Scientist: The surface this nanobody covers is a mostly helical face of a DUF4325 domain-containing protein from Methanobrevibacter. Here are the two chains.

Target: MKVKEIKIEKEIYKKLGMRESAESFFKNLDNDVPTIIIDFDNVEFMSRSFAQEYIYQKTQRKNKIEETNMSKFVKSMYDVVCNDYKKHLTNL

Starting nanobody: EVQLVESGGGLVQAGESLRLSCAASGSYLGLILIGWYRQPPGKQREGVAAINLFGEKNYAESVKGRFAISKANAKNTVYLQMNSLRPEDTAVYYCKVDLMRDAYWGQGTQVTVSS

Here is the predicted structure of the unmutated complex.
Amino acid sequence: MKVKEIKIEKEIYKKLGMRESAESFFKNLDNDVPTIIIDFDNVEFMSRSFAQEYIYQKTQRKNKIEETNMSKFVKSMYDVVCNDYKKHLTNL
Amino acid sequence: EVQLVESGGGLVQAGESLRLSCAASGSYLGLILIGWYRQPPGKQREGVAAINLFGEKNYAESVKGRFAISKANAKNTVYLQMNSLRPEDTAVYYCKVDLMRDAYWGQGTQVTVSS
């Protein structure tokens, strides 16, 4: 199977608030498939600390991580954290 | 906690090259950015080059085309290749690691470029 889909709300909770939950989630992810799709359906909230750890862990993976079905609120936090990482580079 | 050790500094002639190394040890939880800064004699510390979590790089205008930053993931080491050195590149060079809540500096390594 070339792609694996995981519903993150079922693996954690509808509110993604804890850095440790992101860390634990990635610890258990399969490394043997080329692409993992993480489905954010039914996720109502993502904290800054969760998003920071999520994005950090994602960049350390050998396989491709793709996200689907992020709500506007969740996507907004994800994008804020991505931009935070990129702003540090441009403020040299 | 992160500890940083710079090496590779020294005295060189204008036009020559040096390669600085920054070996990092400890926890990298929340790593955002690794960079090189320098403090010329009698001047304030200034940014030289940085590399982010995504492998994207940025350089100070004064060093573009002459300096190159890179990292070796397996060795937890960041390098600064300095080519075509000029007397105005004379400075103490510092490695810095930015984490989400903290920043750590190395002890510095002296680079002196004579004409």

What is that surface like?

Colleague: It mixes tyrosines, leucines and a histidine with charged side chains. At the start, nanobody L53 and F54 in CDR2 lie against the target around T59 and Y85, while I32 and L33 in CDR1 meet target H88. M100 in CDR3 touches target Q52 and Y85. Numbering is sequential along each chain, with no antibody scheme, and every mutation is on the nanobody. All structures and outcomes here are computed rather than measured.

Scientist: What does N58A do in CDR2?

Colleague: It is predicted to be harmless, with no gain either. The asparagine donates a hydrogen bond to the backbone of target L89 and rests against L89 and L92. Alanine gives up the bond but still touches both leucines, so the bond seems dispensable here. We keep the starting sequence as the working design.

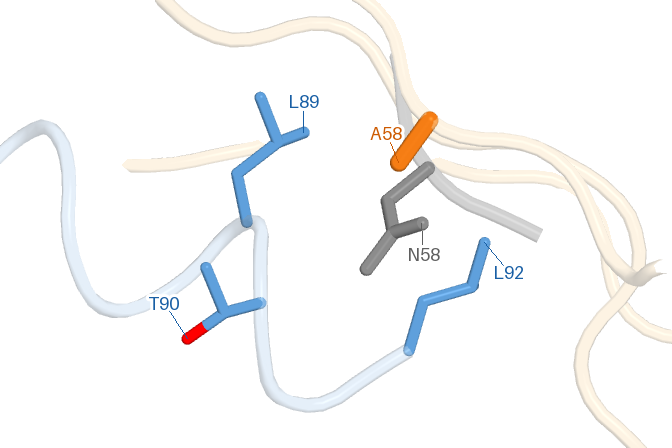
N58A is shown near target L89, T90 and L92, with the old side chain gray, the new one orange and target residues blue. Only one of the repeated predictions is pictured each time, with dashes for its possible hydrogen bonds; the text goes by what most predictions agree on, which may be fewer bonds.

Scientist: And I32S, in CDR1?

Colleague: The calculation neither favors nor disfavors it. Isoleucine touches target Y85 and H88, whereas the small, polar serine reaches only Y85. That contact with H88 apparently adds little. The working design is unchanged.

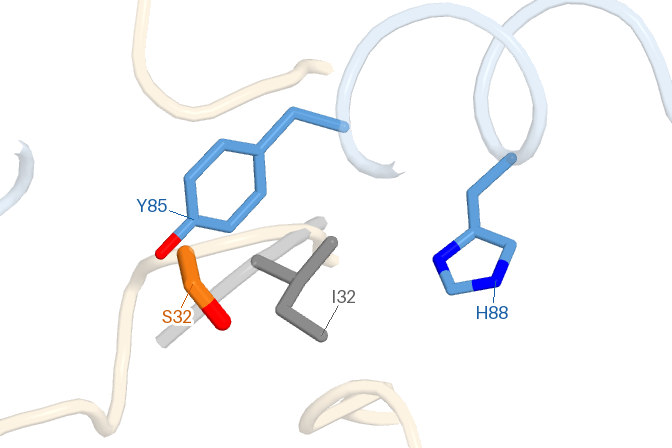
I32S is shown with target Y85 and H88.

Scientist: What about L53F in CDR2?

Colleague: That comes out behind in the prediction. Leucine nestles against target Y56, T59 and Y85, but with phenylalanine the model cannot place the nanobody reliably. A broad, rigid ring may fit poorly between the tyrosines.

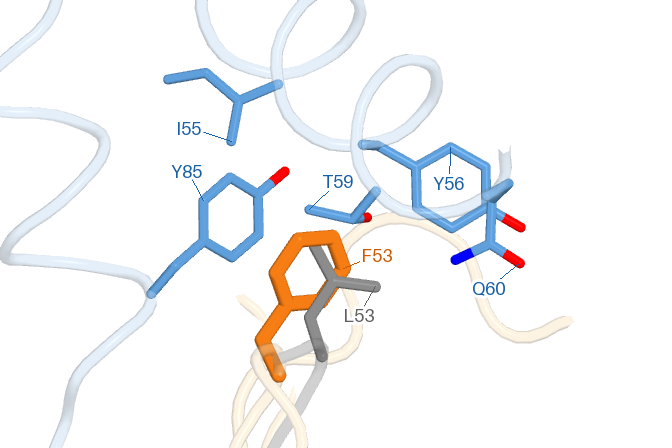
L53F is shown among target I55, Y56, T59, Q60 and Y85.

Scientist: How does F54N fare, next door?

Colleague: It is disfavored by the calculation. The phenylalanine covers target I55, T59, Y85 and K86, and the asparagine variant has no dependable binding position. A small amide probably cannot replace that much nonpolar surface.

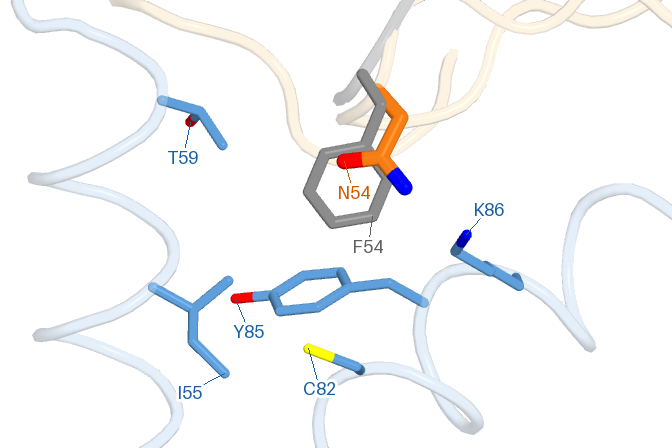
F54N, laid onto the earlier design's pose, is shown with target I55, T59, C82, Y85 and K86.

Scientist: And asparagine at the neighboring position, L53N?

Colleague: It is predicted to be harmful, and the docking is again uncertain. Asparagine is near leucine in size, but burying it against target Y56 and Y85 would likely cost it hydrogen bonds with water. We still have the starting sequence.

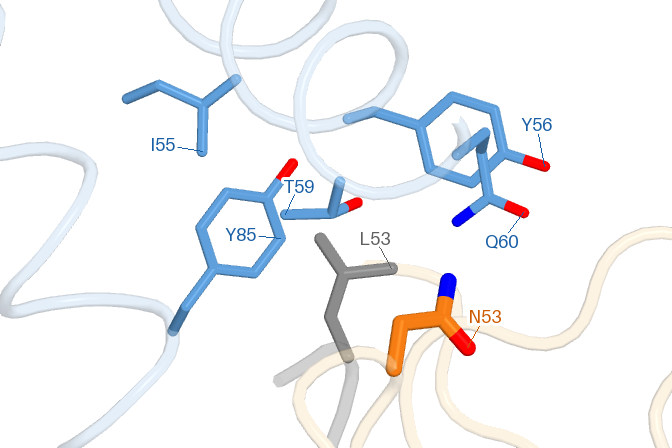
L53N, laid onto the earlier design's pose, is shown with target I55, Y56, T59, Q60 and Y85.

Scientist: What happens with L53I?

Colleague: This one comes out ahead in the prediction and becomes the working design. Isoleucine keeps leucine's contacts with target Y56 and Y85 and lets go of T59, so extra contact does not explain the gain. Alongside phenylalanine and asparagine, it suggests that the site suits a medium-sized aliphatic side chain.

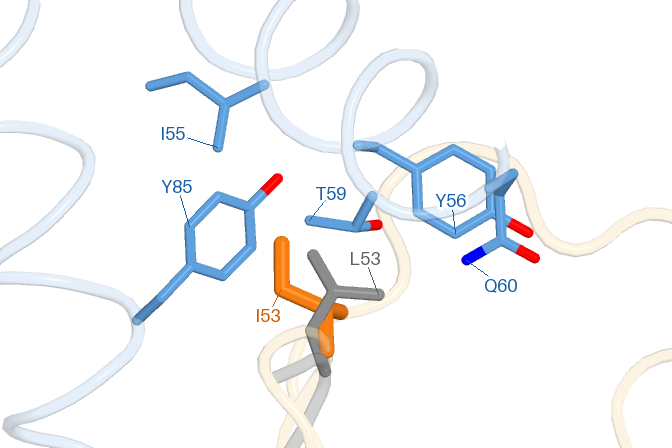
L53I is shown among target I55, Y56, T59, Q60 and Y85.

Scientist: How about G30R/N52T/K57L, spanning CDR1 and CDR2?

Colleague: The combination is strongly disfavored by the calculation. Where glycine only grazes target R19, arginine forms salt bridges with target E23 and E53 and leans on Y56. Nanobody T52 keeps just a faint touch on target Y85, and L57 loses the lysine's slight contact with target L89. The nanobody shifts: its A50 gains target L89, while its L29, L31 and I32 lose target R19, Y56 and H88, respectively. This design alone cannot tell us which mutation is responsible.

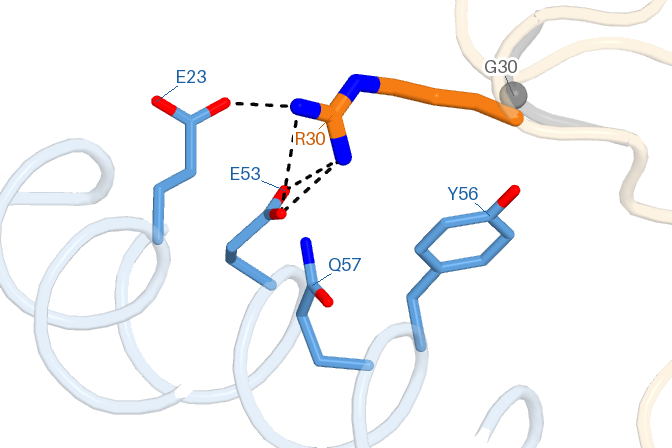
G30R is shown with target E23, E53, Y56 and Q57, with the old binder laid onto the new pose.

Scientist: What does N52I do by itself?

Colleague: It is predicted to be very harmful. The nanobody's asparagine only brushes target Y85, K86 and L89, yet with isoleucine no trustworthy complex emerges. Such light contacts don't explain the loss. Perhaps the asparagine helps shape the loop carrying nanobody I53 and F54.

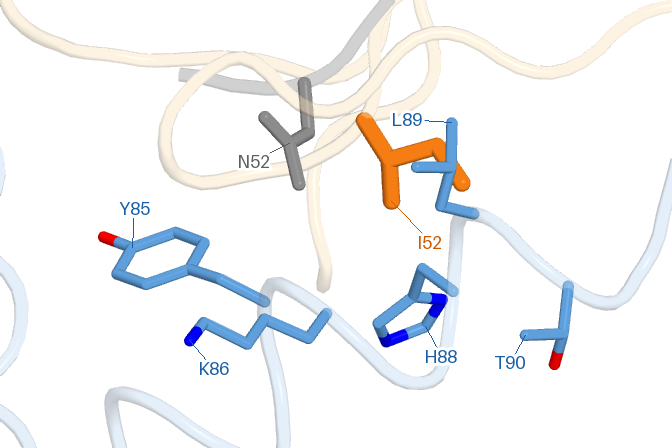
N52I, laid onto the earlier design's pose, is shown with target Y85, K86, H88, L89 and T90.

Scientist: And L33Y/N52R/I53R?

Colleague: That falls far behind in the prediction, with the nanobody's placement unresolved. In the working design, L33 rests on target H88 and L89, I53 rests on target Y56 and Y85, and N52 makes only glancing contact. Bulkier, more polar side chains could crowd these spots, but their effects can't be separated.

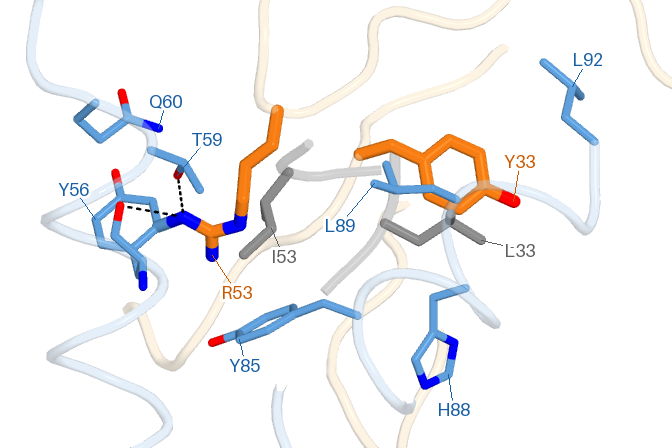
I53R and L33Y are shown with target Y56, T59, Q60, Y85, H88, L89 and L92.

Scientist: What about L31R in CDR1?

Colleague: The calculation disfavors it. Arginine retains leucine's contact with target Y56 and adds salt bridges to target E23 and E53. However, nanobody L29 leaves target R19, and nanobody E56 loses its salt bridge to target K86. Reaching the glutamates from here may cost more elsewhere than it gains.

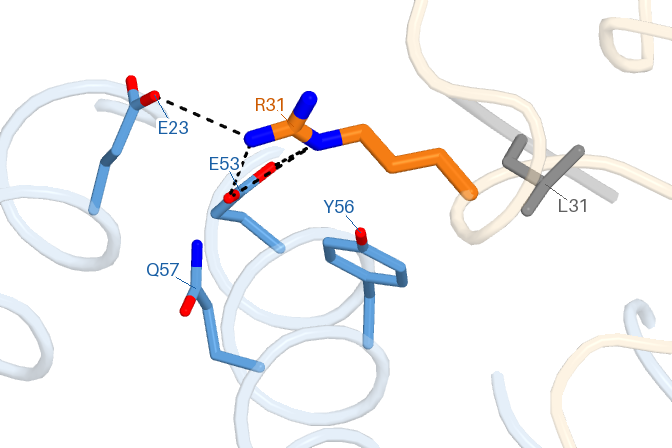
L31R is shown with target E23, E53, Y56 and Q57.

Scientist: How does I53P turn out?

Colleague: It is predicted to be severely harmful. Isoleucine sits against target Y56 and Y85, while the proline variant gets no reliable placement. Proline is nonpolar, but it is short and restricts the backbone, so it may both underfill the site and distort CDR2. The working design still carries only L53I.

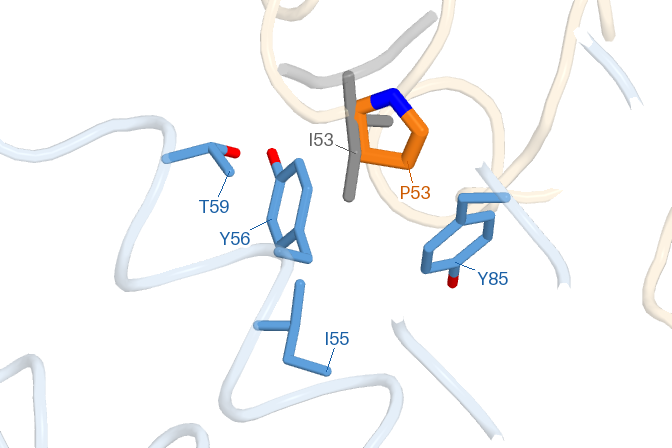
I53P is shown with target I55, Y56, T59 and Y85.

Scientist: What about G30R alone?

Colleague: It is predicted to be helpful and joins L53I in the working design. In place of glycine's faint contact with target R19, arginine pairs with target E23 and E53 and lies along Y56. That seems to outweigh nanobody L29, L31 and I32 loosening from target R19, Y56 and H88. The earlier triple's loss therefore probably involves N52T, K57L or both. L31R reaches the same glutamates, so where the arginine comes from appears to matter.

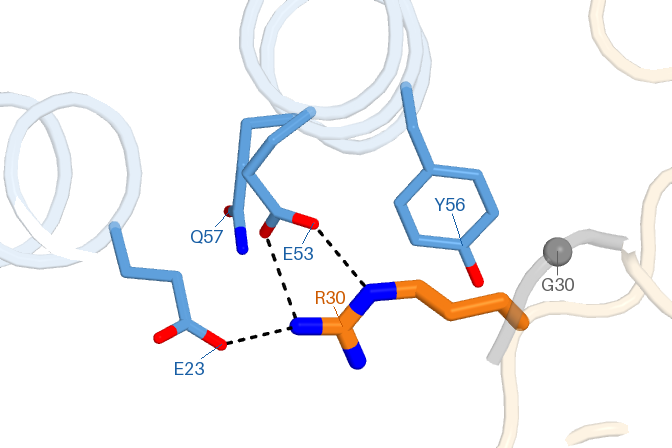
G30R is shown with target E23, E53, Y56 and Q57, with the old binder laid onto the new pose.

Scientist: What does L31V/I53L/M100I do across the three loops?

Colleague: It comes out far ahead in the prediction, and all three mutations enter the working design. Their own contacts hardly change. Valine skims target Y56 as leucine does, the restored L53 meets target Y56, T59 and Y85 as isoleucine does by this stage, and I100 takes over methionine's contacts with target Q52 and Y85. Elsewhere, nanobody I32 regains target H88 and D98 hydrogen-bonds to it, although nanobody R30 moves near the like charge of target R19. The loops may settle better overall, but no single mutation can take the credit.

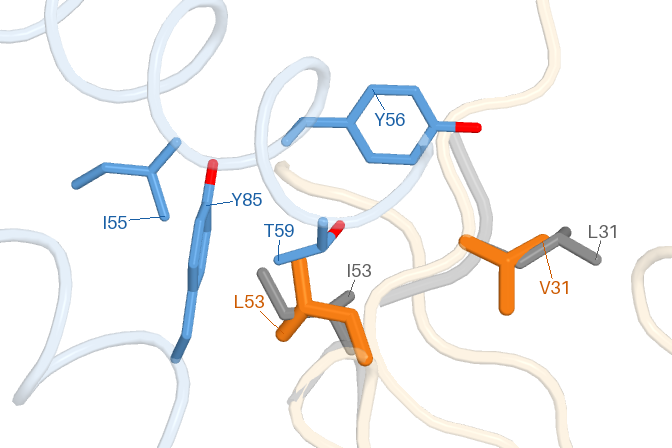
I53L and L31V are shown with target I55, Y56, T59 and Y85.

Scientist: And L29I/L33Y/A50L?

Colleague: The calculation heavily disfavors that set. Nanobody I29 makes a backbone hydrogen bond to target Y56, and L50 presses on target L89 and L92, where the old residues make only slight contact. But Y33 finds no lasting partner in place of leucine's hold on target H88 and L89. Nanobody I32 and D98 lose their contact and hydrogen bond with H88 too. Disruption around that histidine is a plausible cause, though no mutation is isolated.

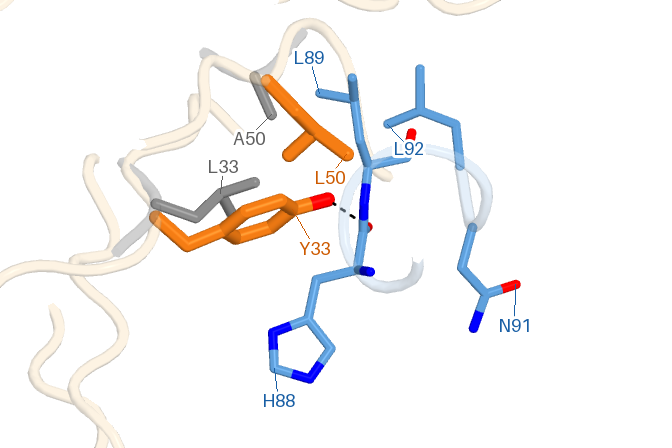
L33Y and A50L are shown with target H88, L89, N91 and L92.

Scientist: How does R30M/I32L/D98L compare?

Colleague: It comes out behind in the prediction. Methionine touches target E53 and Y56 and removes the like charge beside R19, but cannot form arginine's salt bridges. Nanobody L32 keeps target Y85 and loses H88, while L98 touches H88 without aspartate's hydrogen bond. Together, these nonpolar contacts seem a poor substitute for the polar ones.

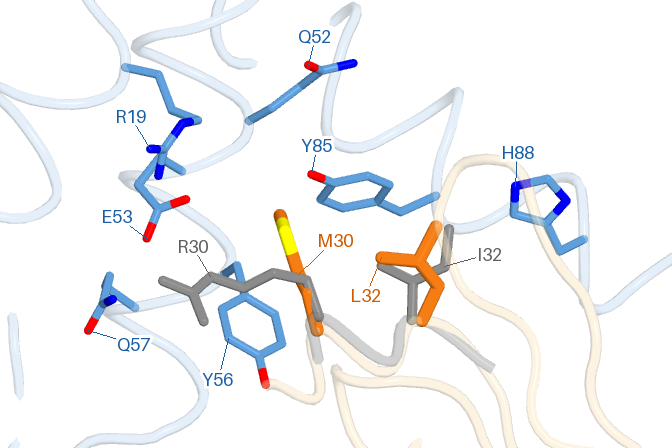
R30M and I32L are shown with target R19, Q52, E53, Y56, Q57, Y85 and H88.

Scientist: What about N52S in CDR2?

Colleague: It is predicted to be very harmful. Serine sits more firmly against target L89 than asparagine does, nanobody E56 gains contact with L89, and nanobody R30 moves away from target R19. None of that accounts for the loss. Since both a small polar residue and isoleucine fare badly, asparagine's particular geometry may be what supports the loop.

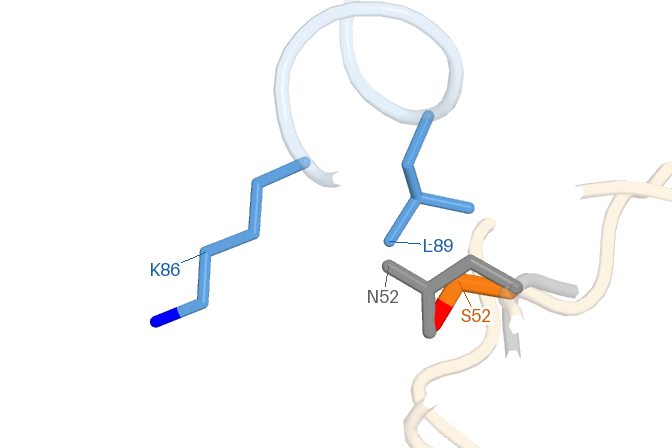
N52S is shown with target K86 and L89.

Scientist: And Y28F/V31I/D98Y, in CDR1 and CDR3?

Colleague: That is disfavored by the calculation. Nanobody Y28 lies against target R19 and hydrogen-bonds to it, whereas phenylalanine, lacking the hydroxyl, keeps no stable contact. Like valine, I31 just skims target Y56. Nanobody Y98 touches target H88 without aspartate's hydrogen bond, and I32 slips off that histidine. The lost bonds may contribute, but they go together here.

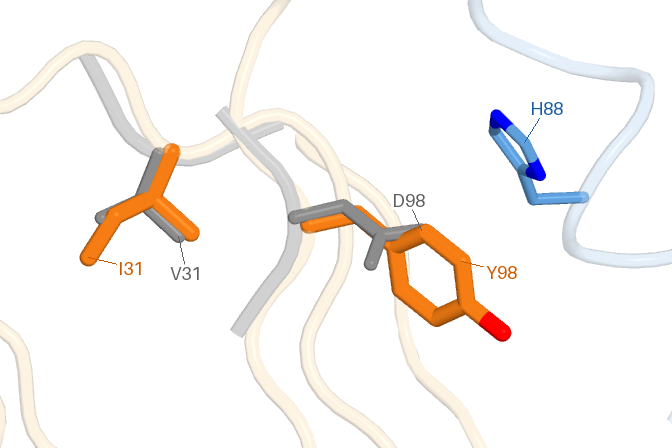
D98Y and V31I are shown with target H88.

Scientist: What happens with Y28G/R30D/I51P?

Colleague: It lands far behind in the prediction, and the model cannot settle on a complex. Glycine removes the side chain that meets target R19, and aspartate puts a negative charge where arginine pairs with target E23 and E53. Proline replaces an isoleucine that hardly reaches target L89, but it could distort CDR2. Any of these might contribute.

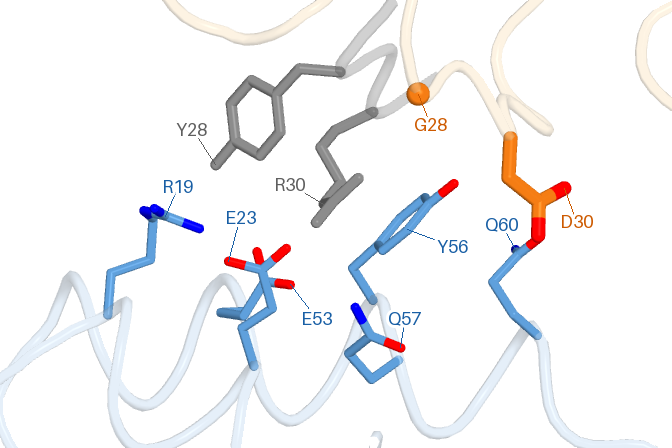
R30D and Y28G, laid onto the earlier design's pose, are shown with target R19, E23, E53, Y56, Q57 and Q60.

Scientist: And L33E in CDR1?

Colleague: It is strongly disfavored by the calculation. Leucine rests on target H88 and L89, while glutamate holds no consistent contact. The nanobody shifts, and its N58 loses both the hydrogen bond to target L89 and the contact with L92. With tyrosine also disengaging in a combined design, this spot probably prefers a compact nonpolar side chain.

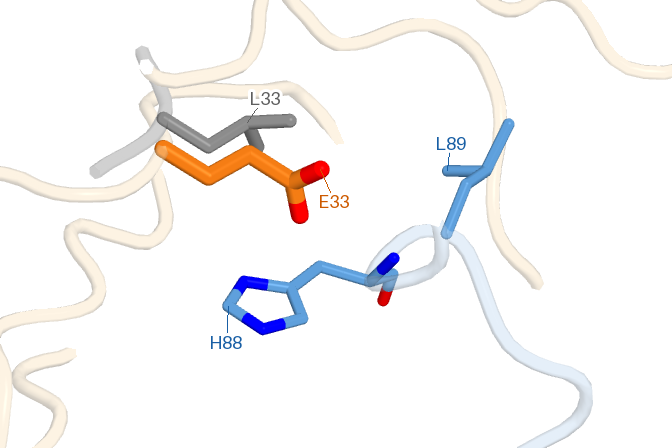
L33E is shown with target H88 and L89.

Scientist: Which design is best overall?

Colleague: The one carrying G30R/L31V/M100I, with position 53 back at leucine. It comes out far ahead of the start in the prediction, with a confidently modelled interface, though whether it really binds is unknown.

Final nanobody: EVQLVESGGGLVQAGESLRLSCAASGSYLRVILIGWYRQPPGKQREGVAAINLFGEKNYAESVKGRFAISKANAKNTVYLQMNSLRPEDTAVYYCKVDLIRDAYWGQGTQVTVSS

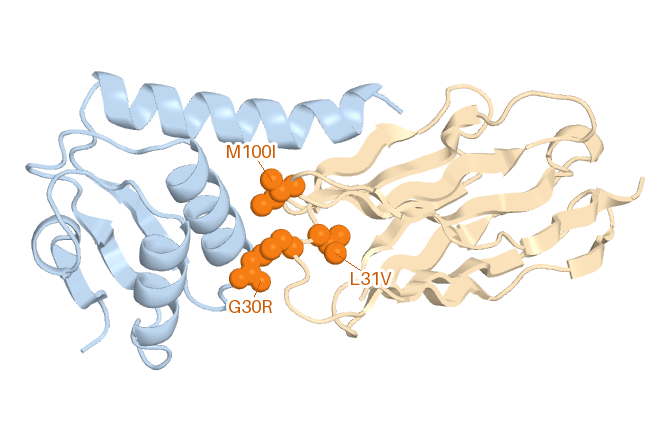
The whole final complex is shown with the target pale blue, the binder pale orange and the side chains that differ from the start as orange spheres.

Scientist: So what does this target want from a binder?

Colleague: The predictions favor a nonpolar center around target Y56, T59 and Y85, with leucine or isoleucine at nanobody position 53 and phenylalanine at 54. They favor leucine at 33 against target H88 and L89, and asparagine at 52 despite its light contact. At the edge, they favor arginine at 30 to pair with target E23 and E53.

With evidence only from combined mutations, they also support nanobody V31 and I100, and keeping Y28 and D98 for their hydrogen bonds to target R19 and H88. Nanobody positions 32 and 58 tolerate a smaller side chain in the starting design. The calculation argues against phenylalanine, asparagine or proline at 53, asparagine at 54, glutamate at 33, arginine at 31, and replacing the asparagine at 52.